The target is 4a-hydroxytetrahydrobiopterin dehydratase from Bacillaceae. The site is a surface of beta strands bordered by loops and helical segments, with a mix of aromatic, small and charged side chains.

Target sequence: MLLTKEDVKASLKDSNGWELTGEVWITKEFNFNTFPKAVQFVNQIAEIAESRQHHPHITLDYSKVKIALSTHDEGGLTQKDFDSAHAYDKTSDKM

Starting nanobody (VHH): QVQLVESGGGLVQPGRSLRLSCAASGYNISFELMAWYRQAPGKQRELVASIDSADRTLYADSVKGRFTISRDNGKNTVYLQMNSLKPEDTAVYYCNVVFREYWGQGTQVTVSS

A model of the two together, with the target as the first chain:
Amino acid sequence: MLLTKEDVKASLKDSNGWELTGEVWITKEFNFNTFPKAVQFVNQIAEIAESRQHHPHITLDYSKVKIALSTHDEGGLTQKDFDSAHAYDKTSDKM
Amino acid sequence: QVQLVESGGGLVQPGRSLRLSCAASGYNISFELMAWYRQAPGKQRELVASIDSADRTLYADSVKGRFTISRDNGKNTVYLQMNSLKPEDTAVYYCNVVFREYWGQGTQVTVSS
């Protein structure tokens, strides 16, 4: 179910570093000290995305990982996007 | 020396159609999240449509059902088919590589009686 603009705003307050992009994505850049760490992060979020059957757009540029989340079959942002963002943040924190 | 060049804009009457093209050079857009944005005078730039490398699409509520984004990776080009144009669609339309901050110079679309 699509979140309202107010729900999205509220959820973003609890989602440190995530930004609303174009009203239909939430996006975040994750920065790592080394290329192997960035690759490790990508591999770990790939497993989360597959387990959740909810896949982000990922760009890996050396030690930077940029992620965009949206729910394409709903045409915008849902709770699934924020749940995934939280899981990705926890992954990054353990590294 | 990455260039994104938009074309296909113009002056049209309400209810008509236009097809915008964004040709990229110096950069392969096949794997990118691509977007069309628009900016009307005195307003902030807003997303119109996006297409990712898996051809998953998203649209702003104001254009759903009327506009269609597509890409032709063989031509390194993204398109925006705009049907049932309204005066509210009047804006400069920009093509964008979302995560690389590459922007075109824009193409003007004017919908007026």
């Amino acid at each position: 179910m699509l979140l309202t603009k107010e729900d999205v705003k509220a959820s973003l307050k609890d989602s440190n570093g995530w930004e609303l992009t174009g009203e239909v994505w939430i996006t975040k850049e994750f920065n790592f000290n080394t290329f192997p760490k960035a690759v490790q992060f990508v591999n770990q979020i790939a497993e989360i995305a597959e387990s959740r059957q909810h896949h982000p757009h990922i760009t890996l540029d050396y030690s930077k990982v940029k992620i965009a989340l949206s729910t394409h079959d709903e045409g915008g942002l849902t709770q699934k996007d924020f749940d995934s963002a939280h899981a990705y943040d926890k992954t990054s924190d353990k590294m | 020396q990455v260039q994104l060049v938009e074309s296909g804009g113009g002056l049209v009457q309400p209810g008509r159609s236009l097809r915008l093209s964004c040709a990229a050079s110096g950069y392969n857009i096949s794997f990118e999240l691509m977007a069309w944005y628009r900016q009307a005078p005195g307003k902030q730039r807003e997303l119109v449509a996006s297409i990712d490398s898996a051809d998953r699409t998203l649209y702003a509520d104001s254009v759903k059902g009327r506009f269609t984004i597509s890409r032709d990776n063989g031509k390194n080009t993204v398109y925006l088919q705009m049907n049932s144009l309204k005066p509210e669609d009047t804006a400069v339309y920009y093509c964008n590589v979302v995560f690389r901050e590459y922007w075109g110079q824009g193409t003007q679309v004017t919908v007026s009686s």

Residues are numbered sequentially along each chain, not by an antibody scheme. All structures and outcomes here are computed predictions, plausible but untested by experiment. Each candidate was built on and compared with the parent sequence, the best design up to that point.

## Candidate 1

Swapping A54E in CDR2 and F99L in CDR3 was predicted to be strongly deleterious. Position 54 made no steady contact either way. F99 had rested on target T27, H57, K66, I67 and A68; leucine gained T59 but lost T27 and I67, and binder R56 lost a hydrogen bond. The missing ring may have mattered, though the swaps were not separated.

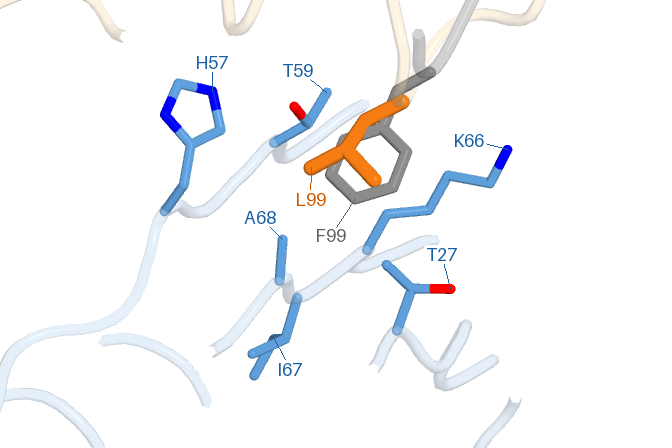
F99L near target T27, K66 and I67, with the old side chain gray, the new one orange and target residues blue. In every panel, a dashed line is a polar contact in that particular model; the discussion ignores those that don't recur across predictions.

## Candidate 2

The CDR3 pair F99S and R100K scored far below the parent sequence. No reliable binding arrangement emerged. Serine probably could not replace the ring's broad packing, while lysine kept the charge with which R100 had formed a salt bridge to target D61.

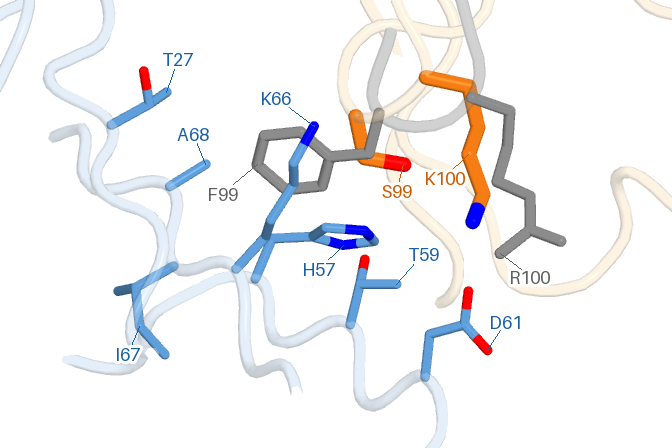
F99S and R100K beside target T27, D61 and K66.

## Candidate 3

With S53A and L58D in CDR2, the design scored above the parent sequence, and both swaps were carried forward. Position 53 lost a glancing contact with target H57. L58 had covered target V24, W25, H72 and G75, whereas aspartate met only H72.

The nanobody shifted, giving up the contacts of its R56 but bringing framework Y37 against target V24 and W25, with a hydrogen bond to W25. This new aromatic contact may have outweighed the losses.

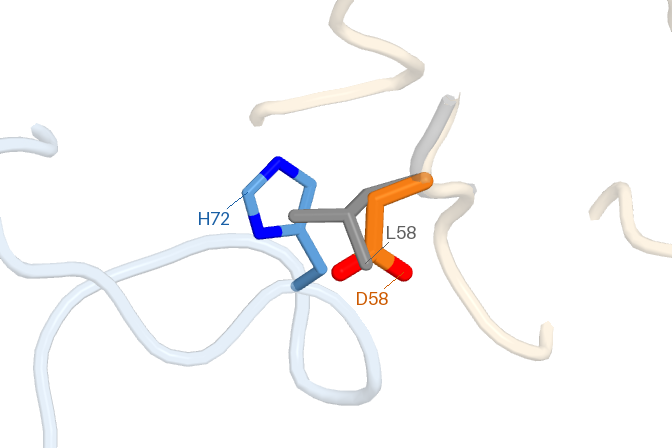
L58D beside target H72, with the old binder overlaid on the new pose.

## Candidate 4

A35Y in CDR1 and D58W in CDR2 scored far below the parent sequence. Tyrosine pressed against target W25, which alanine had only grazed. Tryptophan left target H72 for V24 and G75, hydrogen bonding to the G75 backbone. The binder moved and its Y37 lost contact, suggesting that the added bulk displaced something more useful.

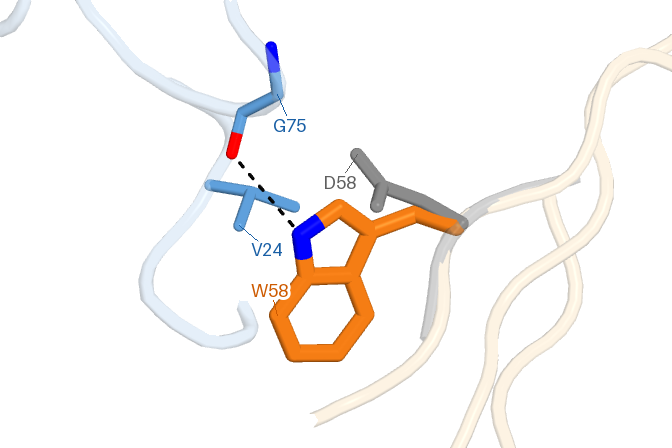
D58W near target V24 and G75, with the old binder overlaid on the new pose.

## Candidate 5

Combining S50F in CDR2 with E101H in CDR3 was predicted to be highly deleterious. S50 had sat against target W25 and H72, hydrogen bonding to H72, while E101 had bonded to the target's G22 backbone. The new complex could not be placed with confidence. Phenylalanine lacks serine's hydroxyl and may also have crowded the target's rings.

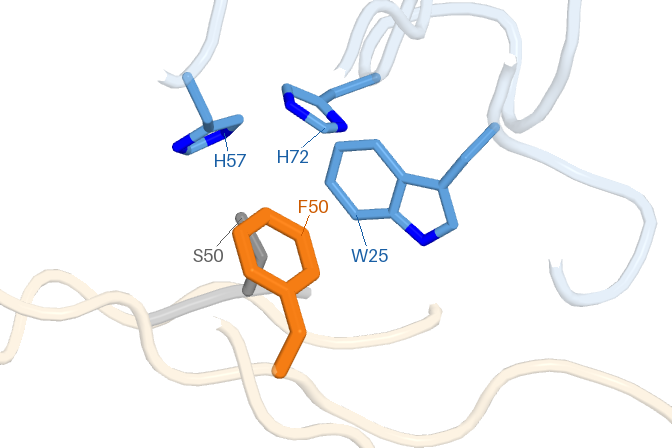
S50F among target W25, H57 and H72.

## Candidate 6

The neighboring CDR3 swaps V98H and F99Y scored far below the parent sequence. Valine had leaned on target W25, and phenylalanine on T27, K66, I67 and A68. Both replacements added size and polarity, but without a dependable pose the cause was unclear.

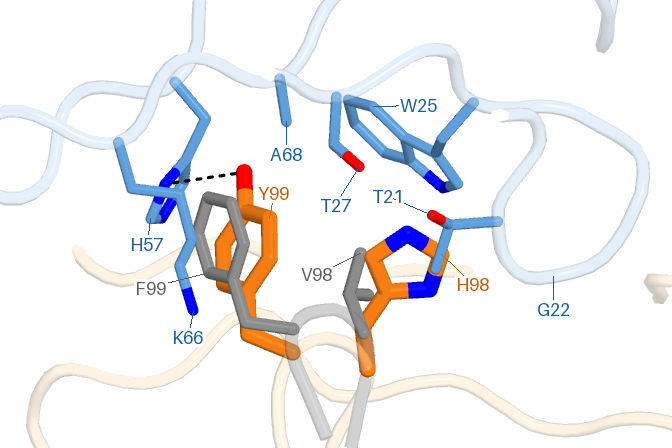
V98H and F99Y near target W25, T27 and K66.

## Candidate 7

D52N and Y59R, both in CDR2, were predicted to be roughly neutral and were not kept. Before and after, position 52 only brushed target H57, and position 59 skimmed H72 and D73. Such marginal contact may explain why the charge changes mattered little.

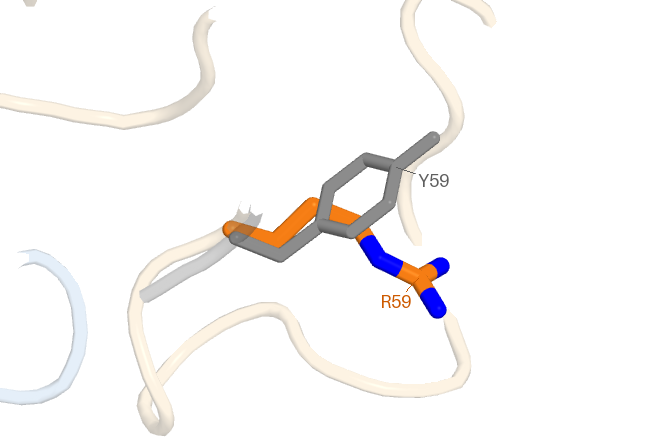
Y59R, with no target residue close enough to be drawn.

## Candidate 8

The design carrying D58Q and Y59T in CDR2 scored far below the parent sequence. Glutamine traded contact with target H72 for a hydrogen bond to S70, and threonine made no lasting contact. As the pose shifted, binder Y37 left target V24 and W25, a loss the new bond apparently could not repay.

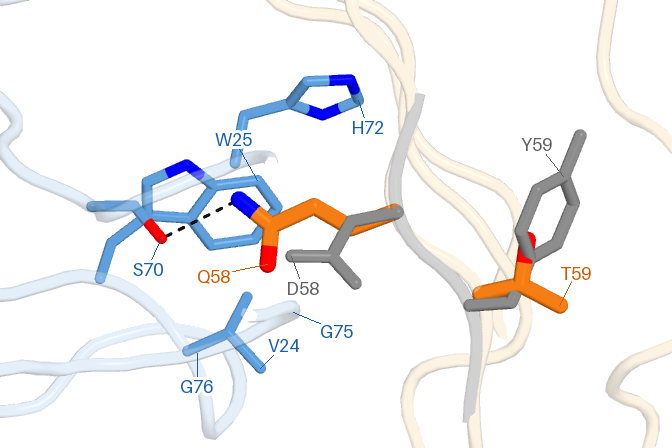
D58Q and Y59T near target W25, S70 and H72, with the old binder overlaid on the new pose.

## Candidate 9

On its own, A35D in CDR1 was predicted to be strongly deleterious. Alanine had lain at the edge of target W25, and aspartate left the pose uncertain. Partly burying a charge beside that ring was probably costly.

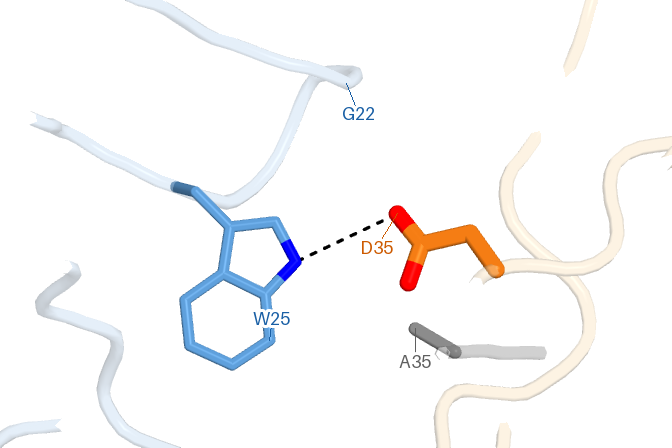
A35D near target G22 and W25.

## Candidate 10

Pairing D58F in CDR2 with F99Y in CDR3 scored far below the parent sequence. D58 had touched target H72, and F99 the patch around A68. No trustworthy pose remained to show what either new ring did.

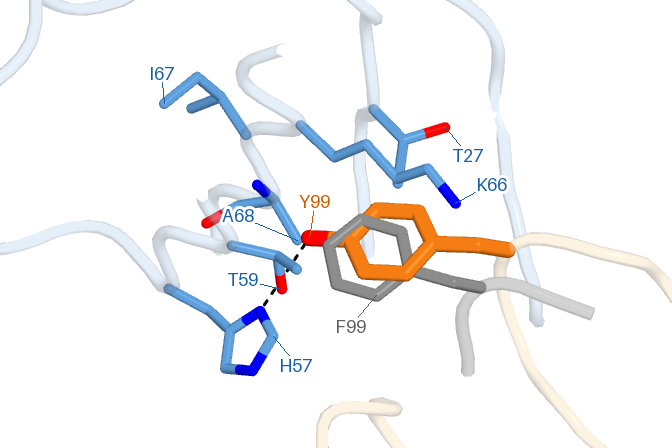
F99Y near target T27, K66 and A68.

## Candidate 11

F99Y alone was predicted to be about neutral, so the parent sequence kept phenylalanine. Tyrosine preserved the ring's packing and added target H57, hydrogen bonding to it and to the H57 and A68 backbones. Those bonds may only have repaid the cost of taking a hydroxyl out of water. This tolerance pointed to V98H and D58F as the likelier problems in candidates 6 and 10.

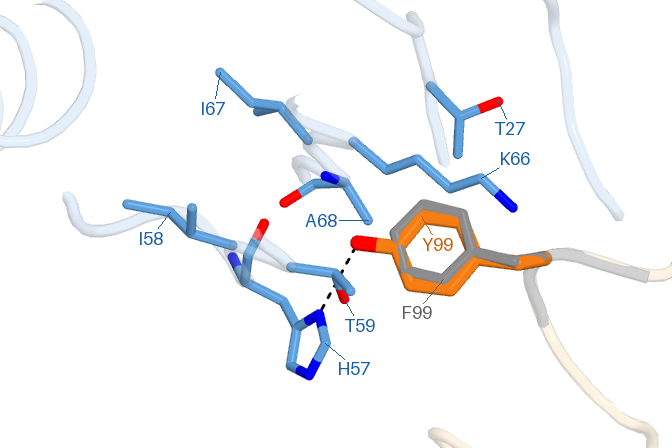
F99Y beside target T27, H57 and A68.

## Candidate 12

Together, L33I in CDR1 and Y59H in CDR2 scored far below the parent sequence. Leucine had reached target W25 and H57, but isoleucine reached only H57; position 59 stayed peripheral. Isoleucine's branching near the backbone may have fitted poorly, although the contacts did not clearly explain so large a drop.

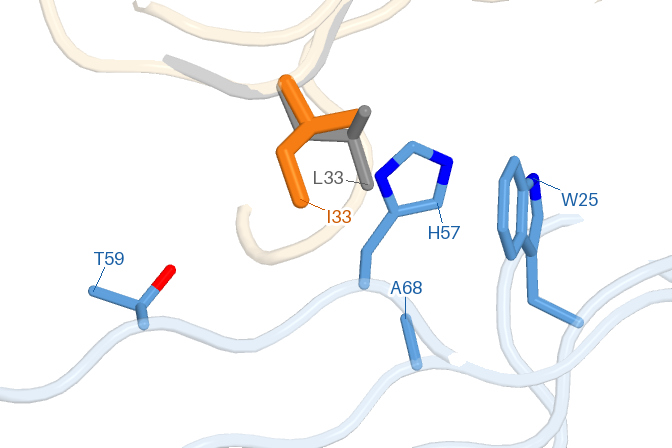
L33I near target W25 and H57.

## Candidate 13

The single CDR3 swap F99S was predicted to be severely deleterious. Without the ring that had covered target T27, K66, I67 and A68, no convincing complex formed. Serine was presumably too small and polar, which could by itself account for candidate 2.

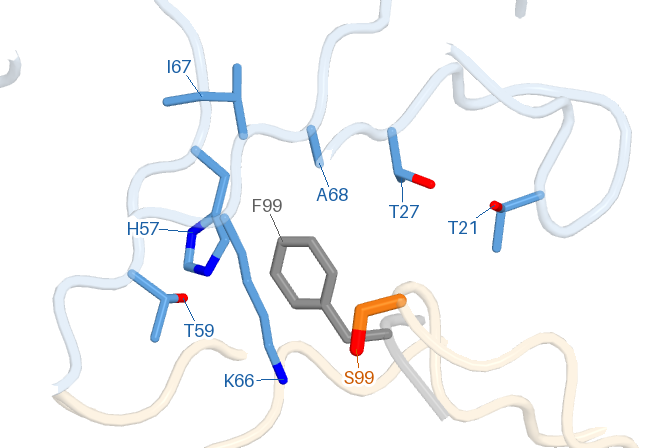
F99S beside target T27, I67 and A68.

## Candidate 14

F99R scored far below the parent sequence. The ring's packing gave way to an uncertain pose. Arginine has length, but its flexible, positive side chain was probably a poor match for a patch containing target K66.

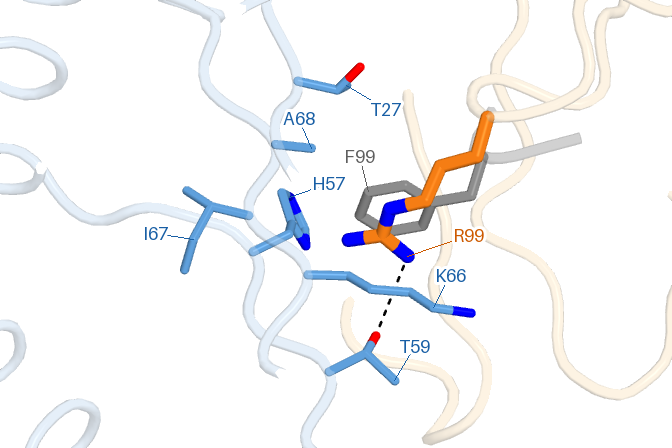
F99R near target T27, K66 and A68.

## Candidate 15

D58L in CDR2 with F99L in CDR3 was predicted to be strongly deleterious. L58 and binder R56 recovered their starting contacts, while binder Y37 came away from target V24 and W25. L99 gained a backbone hydrogen bond to target K66 but lost I67. The return toward the starting arrangement suggested that position 58 helped set the pose.

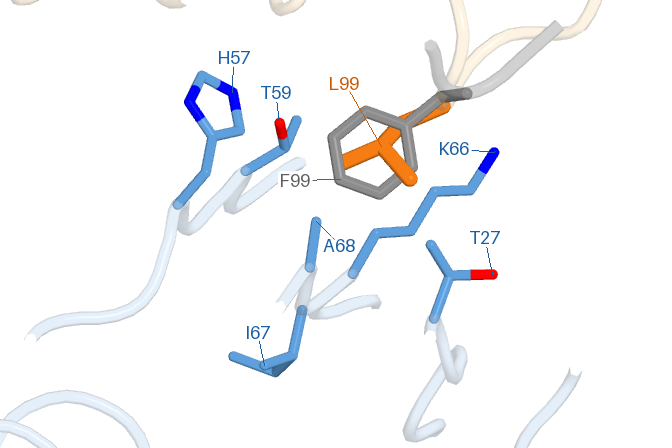
F99L beside target K66, I67 and A68.

## Candidate 16

L33P in CDR1 was predicted to be beneficial and joined the parent sequence. Proline kept contact with target H57 and gave up W25, while binder S50 gained a hydrogen bond to H57. Isoleucine had also lost W25, so the benefit more likely came from proline's compact, rigid ring making way for that bond.

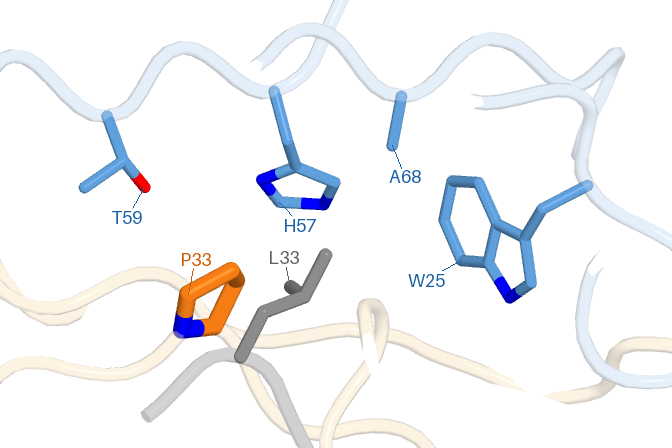
L33P near target W25 and H57.

## Candidate 17

With V98F and R100E in CDR3, the design scored far below the parent sequence. V98 had nestled against target W25 and H57, and R100 had sat near the similarly charged target K66. Reversing that charge could have eased repulsion, yet no reliable pose appeared. Phenylalanine may have been too bulky, though neither swap was tested alone.

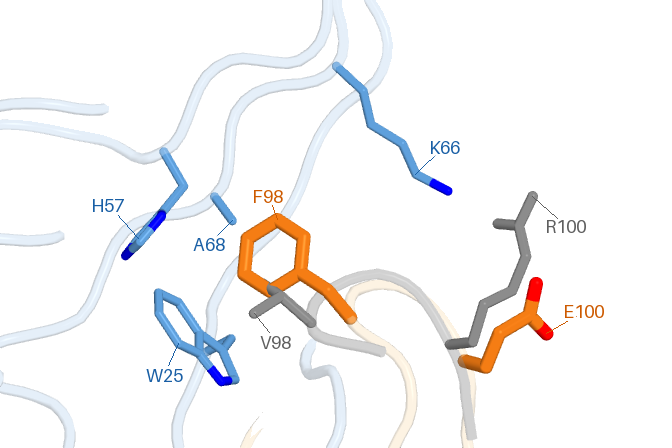
V98F and R100E near target W25, H57 and K66.

## Candidate 18

The CDR3 swaps V98E and F99L were predicted to be highly deleterious. Glutamate hydrogen bonded to target W25 but lost H57, and leucine left T27, K66 and I67 for W25 and H57, keeping A68. The shifted binder gained a salt bridge from its R45 to target E23, apparently too little to offset losing the Y37 contacts and the F99 ring.

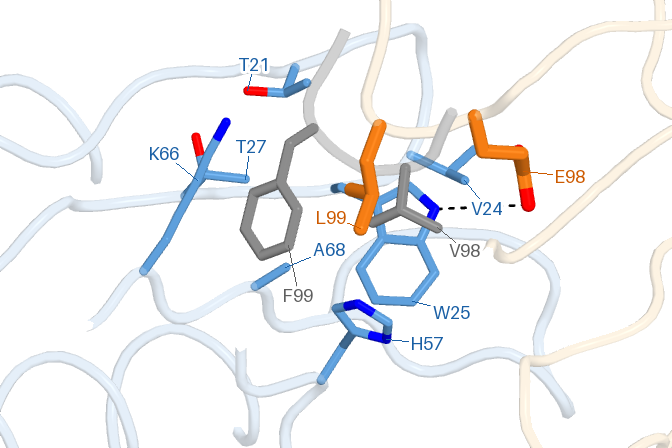
V98E and F99L among target W25, H57 and A68.

## The final design

Candidate 16 was the best overall. Carrying L33P, S53A and L58D, it scored far above the starting nanobody and had a confidently predicted interface.

Final sequence: QVQLVESGGGLVQPGRSLRLSCAASGYNISFEPMAWYRQAPGKQRELVASIDAADRTDYADSVKGRFTISRDNGKNTVYLQMNSLKPEDTAVYYCNVVFREYWGQGTQVTVSS

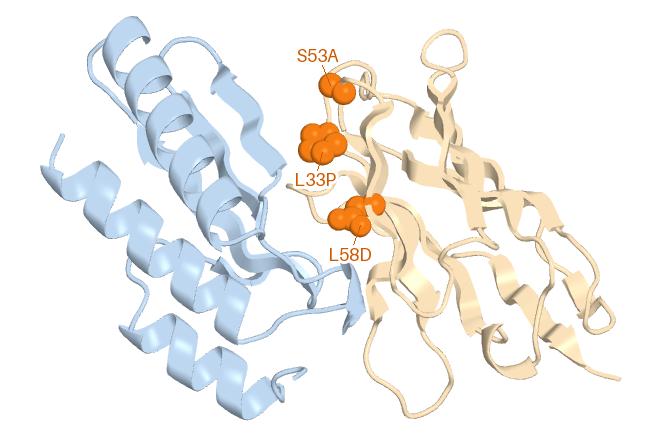
The final complex, with the target pale blue, the binder pale orange and the side chains changed by L33P, S53A and L58D as orange spheres.

## What this target wants

The predictions favored a binder that surrounded target W25 with Y37, L47, S50 and V98, and laid an aromatic ring from position 99 across target T27, K66, I67 and A68. Phenylalanine and tyrosine served about equally there. The framework contributed too: L47 made a backbone hydrogen bond with target G75, and K64 a salt bridge with target D73.

Around these anchors, compact side chains fared best: proline at 33 against target H57, alanine at 35, valine at 98, and serine at 50 to hydrogen bond with target H57 and H72. Aspartate at 58 accompanied the favored pose despite lying near the negative target D73.

The predictions argued against serine or arginine at 99 and aspartate at 35. Paired swaps also cautioned, less directly, against leucine at 99, isoleucine at 33 and larger residues at 35, 50, 58 or 98. Every shift that pulled binder Y37 off target V24 and W25 scored far below its parent sequence, whatever new contacts came with it.